Client: My target is the molybdopterin synthase sulfur carrier subunit from Synergistota. The site is a patch of strands with neighbouring helices and loops, including the C-terminal tail.

The target sequence is: MIRVSFYGMVREIVGEKETQVEAEGSVADLLEALSGRYGMRFGEKVLKTPERDLDLILILNGRHIEHIGGLSAAVKEGDHLAVFPLVGGG

My starting minibinder, 63 residues long, is: SERERLKARLRELVPEIERVLADDENLVEFAQGIAYYINDFTLREIKALIKNYEARIEARLAQ

Here is the predicted structure of the unmutated complex.
């Protein structure tokens, strides 16, 4: 199981502070599993890929994923992902 | 450096959010989480977060 913690507006969208999911492969695979669990509200409101509405800061085991391979970063049993939305406009 | 100055500013805003926006538990916890992981954030992310927090504080104080 991989532990996922939600912050800010993401927490409001999914309705909980934390969850656990089974996932193998990459952060991208993990996000897809979350989309399956929470449906289109997660995909449309949270996972808009490099779109200006909602950017995500994704921290895997204490490291921002851009330093460890981005969405291709590997995930495994016991990992922890923290999801922080960076609200647009930038 | 600019990065260190902005990180310090973002850390300063956390207690301000805790004080001024205490009723918004989600925002308070968000600010605390950001401060905890701040060393891994990009300069662009830090700037955006500061702007957002300052705007939220200003809006509350204007009420």
């Amino acid at each position: 199981m991989i532990r996922v913690s939600f912050y800010g507006m993401v927490r409001e969208i999914v309705g909980e502070k934390e969850t656990q999911v089974e996932a193998e492969g990459s952060v991208a695979d993990l996000l897809e599993a979350l989309s399956g669990r929470y449906g289109m509200r997660f995909g449309e409101k949270v996972l808009k890929t490099p779109e200006r509405d909602l950017d995500l800061i994704l921290i895997l085991n204490g490291r921002h994923i851009e330093h460890i391979g981005g969405l291709s970063a590997a995930v495994k049993e016991g990992d922890h992902l923290a999801v922080f939305p960076l609200v647009g406009g930038g | 450096s600019e990065r260190e100055r902005l990180k310090a500013r973002l850390r300063e805003l956390v207690p301000e959010i805790e004080r001024v926006l205490a009723d918004d538990e989600n925002l308070v916890e968000f600010a605390q989480g950001i401060a905890y992981y701040i060393n891994d954030f990009t300069l662009r992310e830090i700037k955006a977060l500061i702007k957002n927090y300052e705007a939220r504080i200003e809006a509350r104080l204007a009420q």

Consultant: That site combines the target's nonpolar I57, I59, F84 and L86 with its polar R11, K17 and H64. The binder meets it mainly through helices 2 and 3. All structures and outcomes here are computed, so treat them as likely but unconfirmed by measurement.

Client: In binder helix 2, F30 rests against target Y7, G8, F84 and P85. What does F to E at position 30 do?

Consultant: It is predicted to improve binding, and this design becomes the current lead. E30 keeps those contacts except F84, while binder N26 shifts its hydrogen bond from target G8 to R11. An acid may suit the positive charge around R11, although E30 forms no salt bridge.

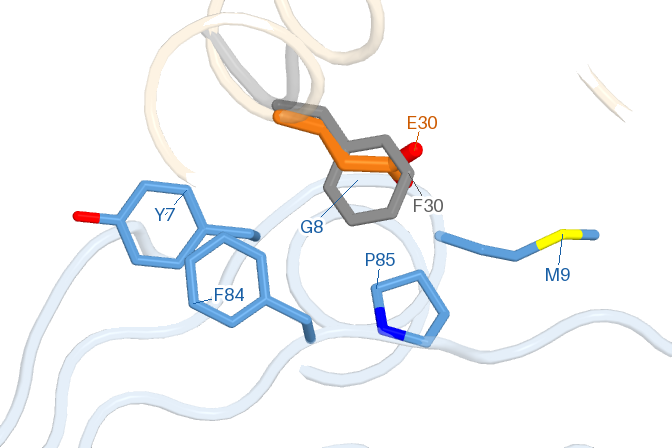
F to E at position 30, with the old side chain gray, the new one orange, and target Y7, G8, F84 and P85 blue. In every panel, a dashed line is a polar contact in that particular model; a bond that most other predictions lack is treated as absent in the text.

Client: With E30 against target Y7, G8 and P85, what about E to R at position 30?

Consultant: That scores below the current lead, so E30 stays. No reliable binding arrangement emerges, which leaves charge repulsion as only a guess.

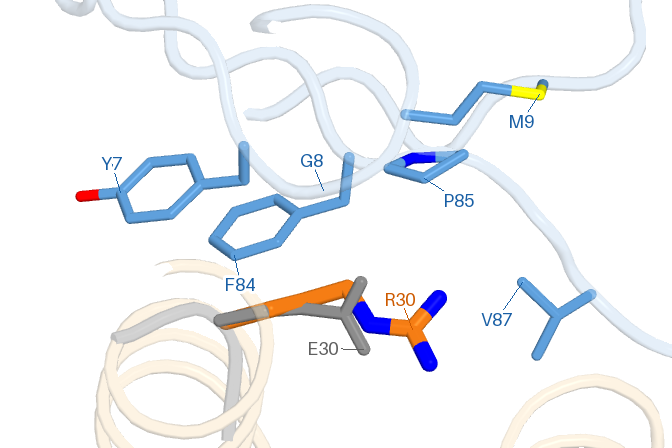
E to R at position 30, near target Y7, G8 and P85.

Client: Binder E45, in helix 3, touches target I57 and L86 and hydrogen-bonds to H64. How does E to R at position 45 fare?

Consultant: It is predicted to impair binding severely. The binder cannot be placed with confidence; perhaps a long, positive side chain fits poorly beside target H64.

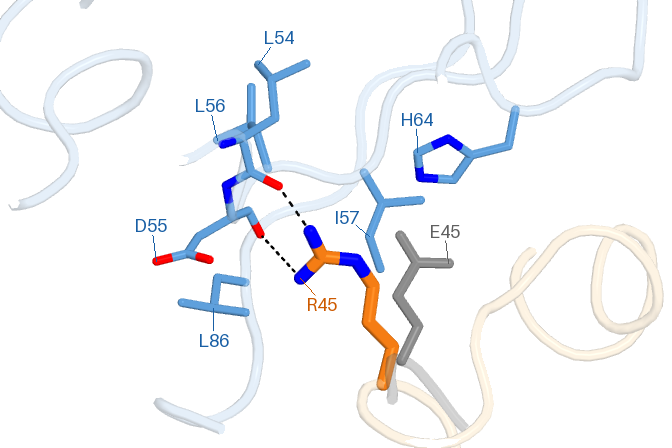
E to R at position 45, near target I57, H64 and L86.

Client: And E to Q at position 16, in helix 1, where the glutamate has no lasting target contact?

Consultant: The design scores about level with the current lead and is not kept. Glutamine also stays clear of the target, though a salt bridge appears between binder R44 and target D55.

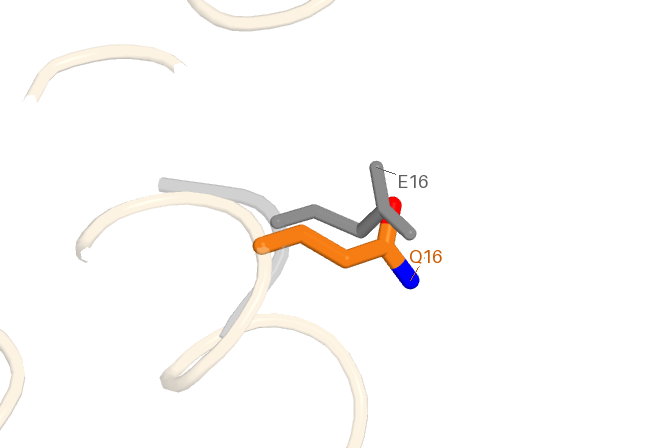
E to Q at position 16, with no target residue nearby.

Client: Binder A48, in helix 3, sits against target L86. What follows from A to I at position 48?

Consultant: This design scores above the current lead and replaces it. I48 still touches L86, and binder N52 gains a hydrogen bond to the backbone of target V87. A larger, branched side chain may seat the helix better against the tail.

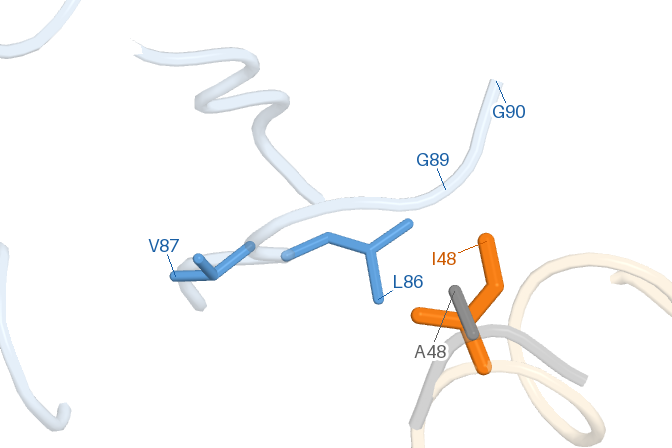
A to I at position 48, beside target L86, V87 and G89.

Client: Given that hydrogen bond to target V87, what about N to F at position 52?

Consultant: Predicted binding hardly changes, and N52 stays. The ring lies against V87, possibly making up for the lost bond.

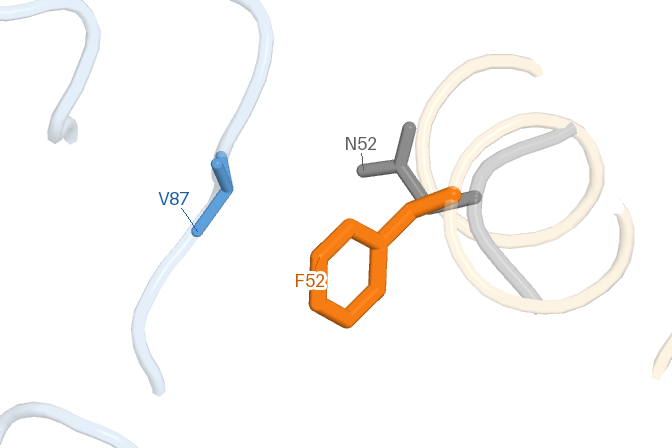
N to F at position 52, beside target V87.

Client: Binder E29, in helix 2, forms salt bridges with target R11 and K17. What happens with E to K at position 29?

Consultant: The mutation is predicted to impair binding. Lysine only grazes target Y7 and R11, and losing the salt bridges is the likely cost.

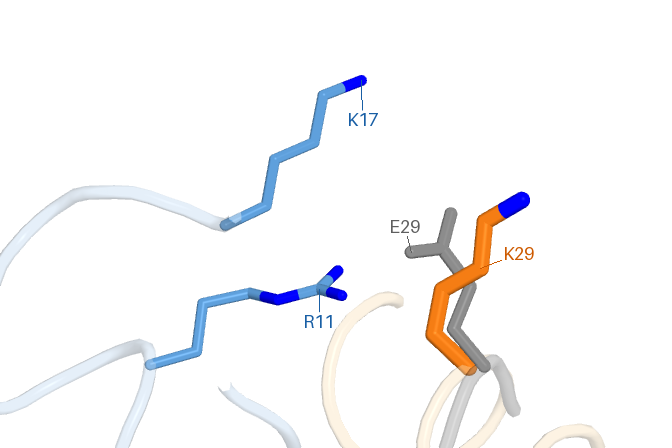
E to K at position 29, with target R11 and K17.

Client: How about A to P at position 22, a loop residue that doesn't consistently touch the target?

Consultant: It makes no appreciable difference to predicted binding and is set aside. Proline likewise stays off the interface.

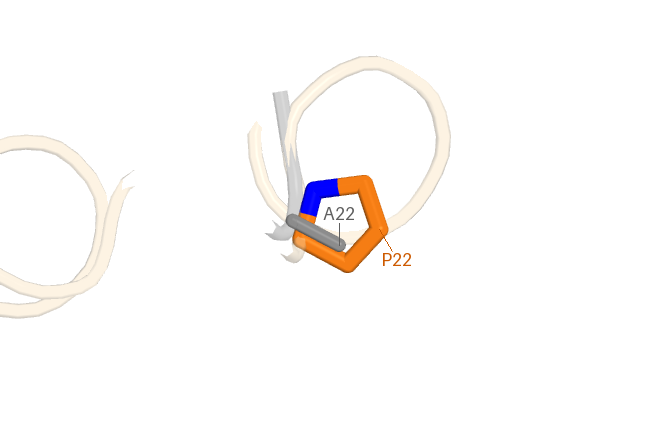
A to P at position 22, with no target residue in range.

Client: Back at the glutamate paired with target R11 and K17, what does E to L at position 29 give?

Consultant: A design that scores below the current lead. Leucine merely brushes target Y7 and R11, which suggests that removing the negative charge hurts even without reversing it.

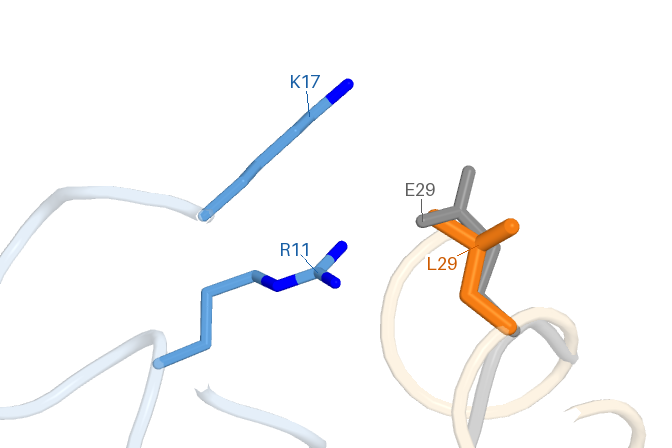
E to L at position 29, with target R11 and K17.

Client: And E to Y at position 29, replacing the same salt-bridging glutamate?

Consultant: It is predicted to impair binding too. Tyrosine does settle against target Y7 and R11, but that apparently cannot replace the charge pairing. Binder E30 also loses touch with target P85.

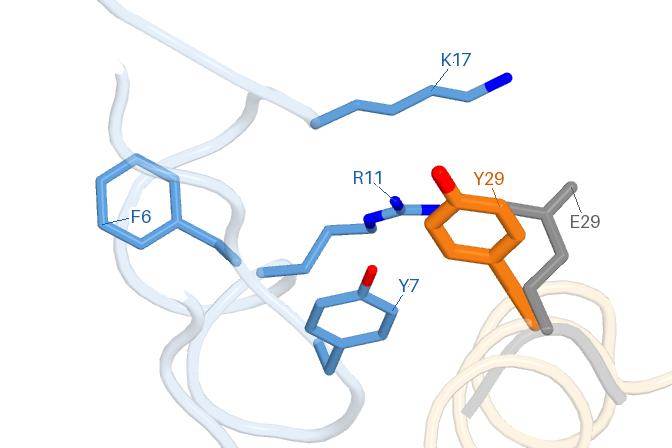
E to Y at position 29, with target Y7, R11 and K17.

Client: Binder L49, in helix 3, leans on target L86. What about L to A at position 49?

Consultant: That scores below the current lead. Alanine has no stable target contact, and binder E30 shifts from target Y7 toward G88 and G89. Leucine's reach is probably needed to cover nonpolar L86.

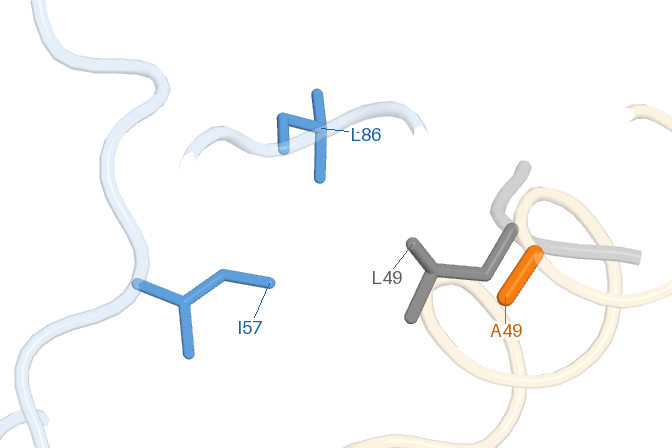
L to A at position 49, near target I57 and L86.

Client: Binder D40, in helix 2, has a salt bridge to target R63 and backbone-mediated hydrogen bonds with H64 and H67. How does D to A at position 40 fare?

Consultant: It is predicted to improve binding greatly, and becomes the current lead. Alanine gives up those polar contacts and rests on target I59. Aspartate's bonds may not have repaid the cost of stripping water from a charge beside this nonpolar patch.

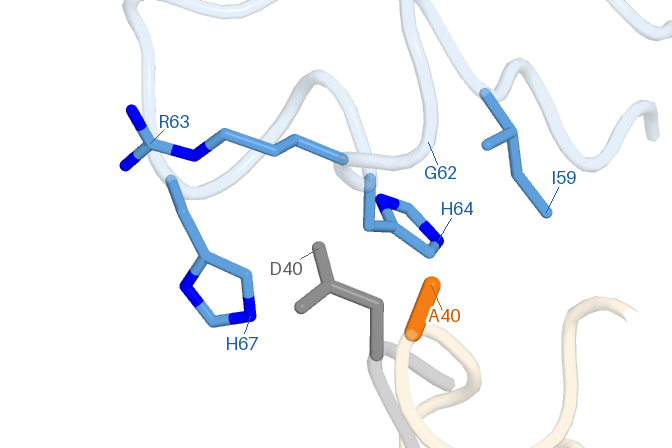
D to A at position 40, among target I59, R63, H64 and H67.

Client: Binder E45 now touches target I57 and hydrogen-bonds to H64. What does E to Y at position 45 do?

Consultant: The design scores far below the current lead. Tyrosine contacts target I57 and L86 but lacks the hydrogen bond, while binder I48, L49 and N52 lose their hold on target L86 and V87. The bulky ring probably disturbs how helix 3 sits.

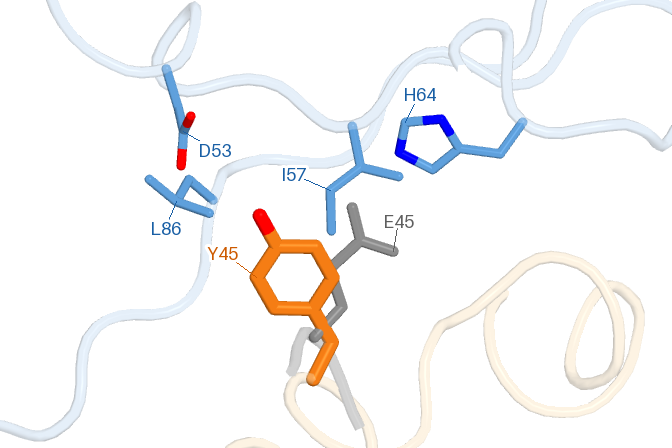
E to Y at position 45, near target I57, H64 and L86.

Client: Starting from those same glutamate contacts, what about E to D at position 45?

Consultant: It is predicted to impair binding, so E45 stays. Aspartate still touches target I57 but loses the bond to H64. With the charge unchanged, its shorter reach is the likely problem.

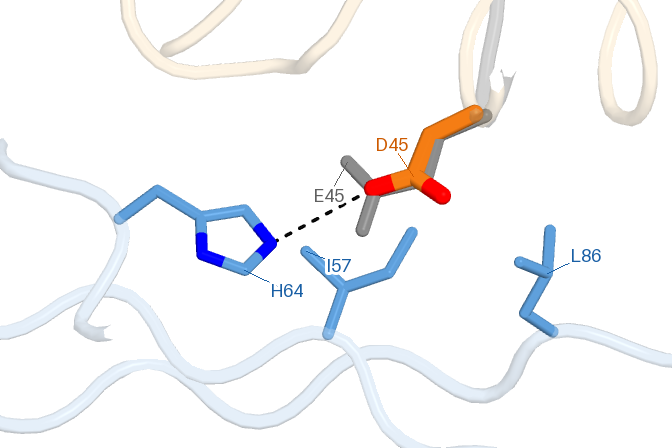
E to D at position 45, near target I57, H64 and L86.

Client: And E to A at position 58, a helix 3 residue without a regular target partner?

Consultant: Predicted binding is essentially unchanged, and the mutation is left out. Alanine finds no partner either.

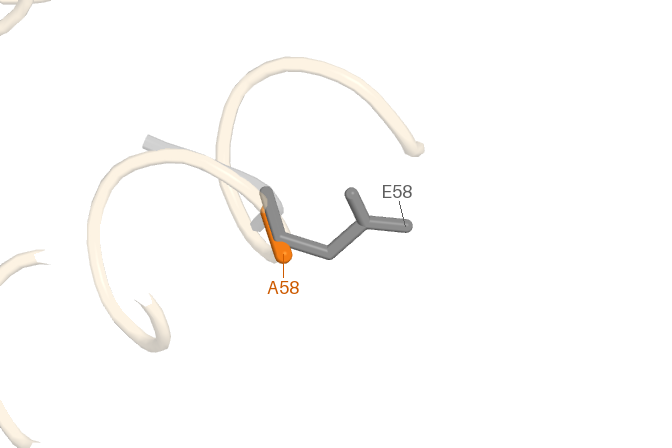
E to A at position 58, with no target residue close by.

Client: Binder E25, in helix 2, forms a salt bridge with target K17. What comes of E to L at position 25?

Consultant: It roughly ties with the current lead, which stands. Leucine makes no persistent contact, and binder N26 loses its hydrogen bond to target R11. The bridge may be dispensable because binder E29 also pairs with K17.

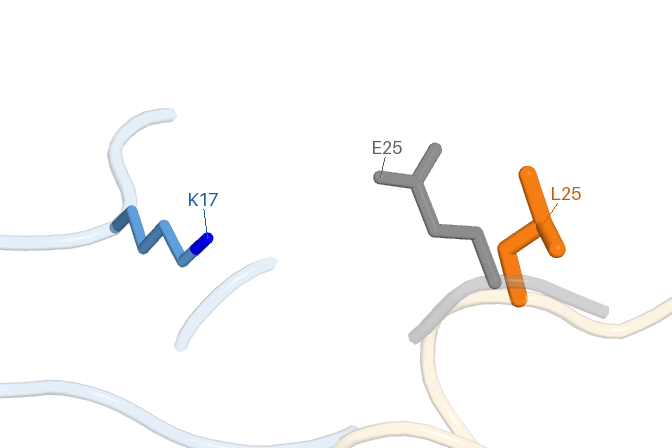
E to L at position 25, beside target K17.

Client: What about E to A at position 29, where the glutamate still bridges target R11 and K17?

Consultant: Alanine scores below the current lead. It makes only glancing contact with target Y7 and R11, again pointing to the missing salt bridges.

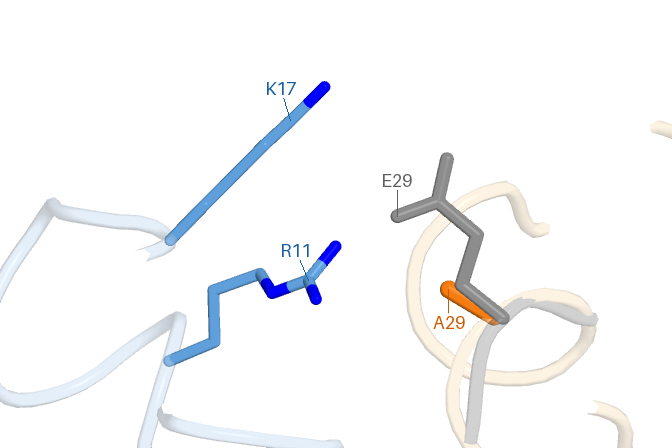
E to A at position 29, with target R11 and K17.

Client: Binder I48 now lies against target L86 and G89. How does I to T at position 48 compare?

Consultant: They score about alike, and I48 stays. Threonine keeps those contacts, and binder R44 gains a hydrogen bond to the backbone of target G89. The shared branched shape may matter more than a wholly nonpolar surface.

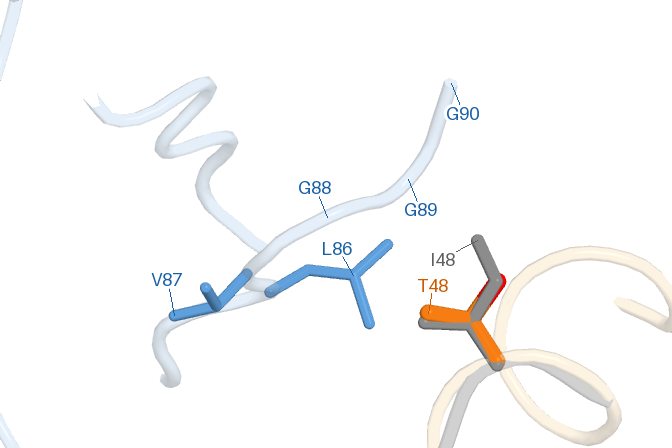
I to T at position 48, beside target L86, V87 and G89.

Client: And N to K at position 52, where asparagine hydrogen-bonds to the backbone of target V87?

Consultant: Predicted binding holds steady, and the mutation is not adopted. Lysine has no settled target contact, so that bond seems to contribute little, although binder N26 gains one to target E12.

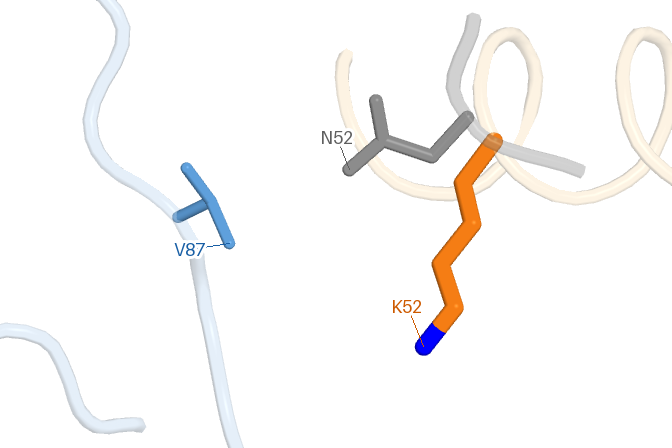
N to K at position 52, beside target V87.

Client: Which design comes out best overall?

Consultant: The one combining F to E at position 30, A to I at position 48 and D to A at position 40. It scores far above the start, with a confidently predicted interface.

Its sequence is: SERERLKARLRELVPEIERVLADDENLVEEAQGIAYYINAFTLREIKILIKNYEARIEARLAQ

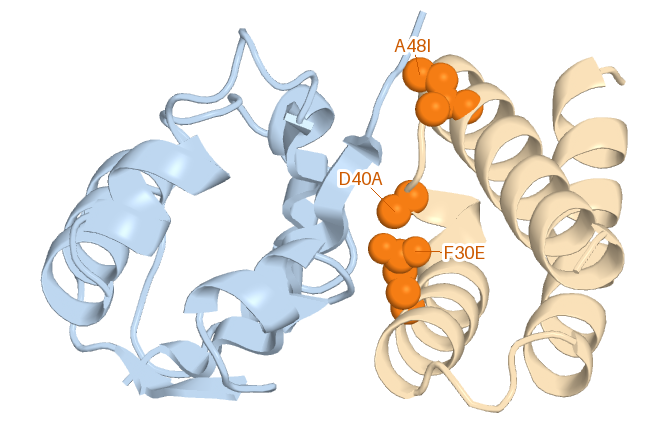
The final complex, with the target pale blue, the binder pale orange and side chains that differ from the start as orange spheres.

Client: So what does this target want from a binder?

Consultant: The predictions favor a nonpolar core flanked by well-placed glutamates. Binder I34, Y37, A40 and F41 cover target I57, I59 and F84, though among these only position 40 is varied, and it strongly prefers alanine to aspartate. Against target L86, the favored binder residues are leucine at 49 and a branched side chain at 48. Glutamate does best at 29, pairing with target R11 and K17, at 45, reaching target H64, and at 30, for less clear reasons.

The predictions argue against removing the charge at binder position 29, placing arginine at 30, shortening or enlarging 45, and trimming 49. Positions 16, 22, 25, 52 and 58 tolerate the mutations discussed. A modelled salt bridge alone is thus a poor guide: those at 29 appear important, the one at 25 optional, and the one at 40 worth trading for a small nonpolar side chain.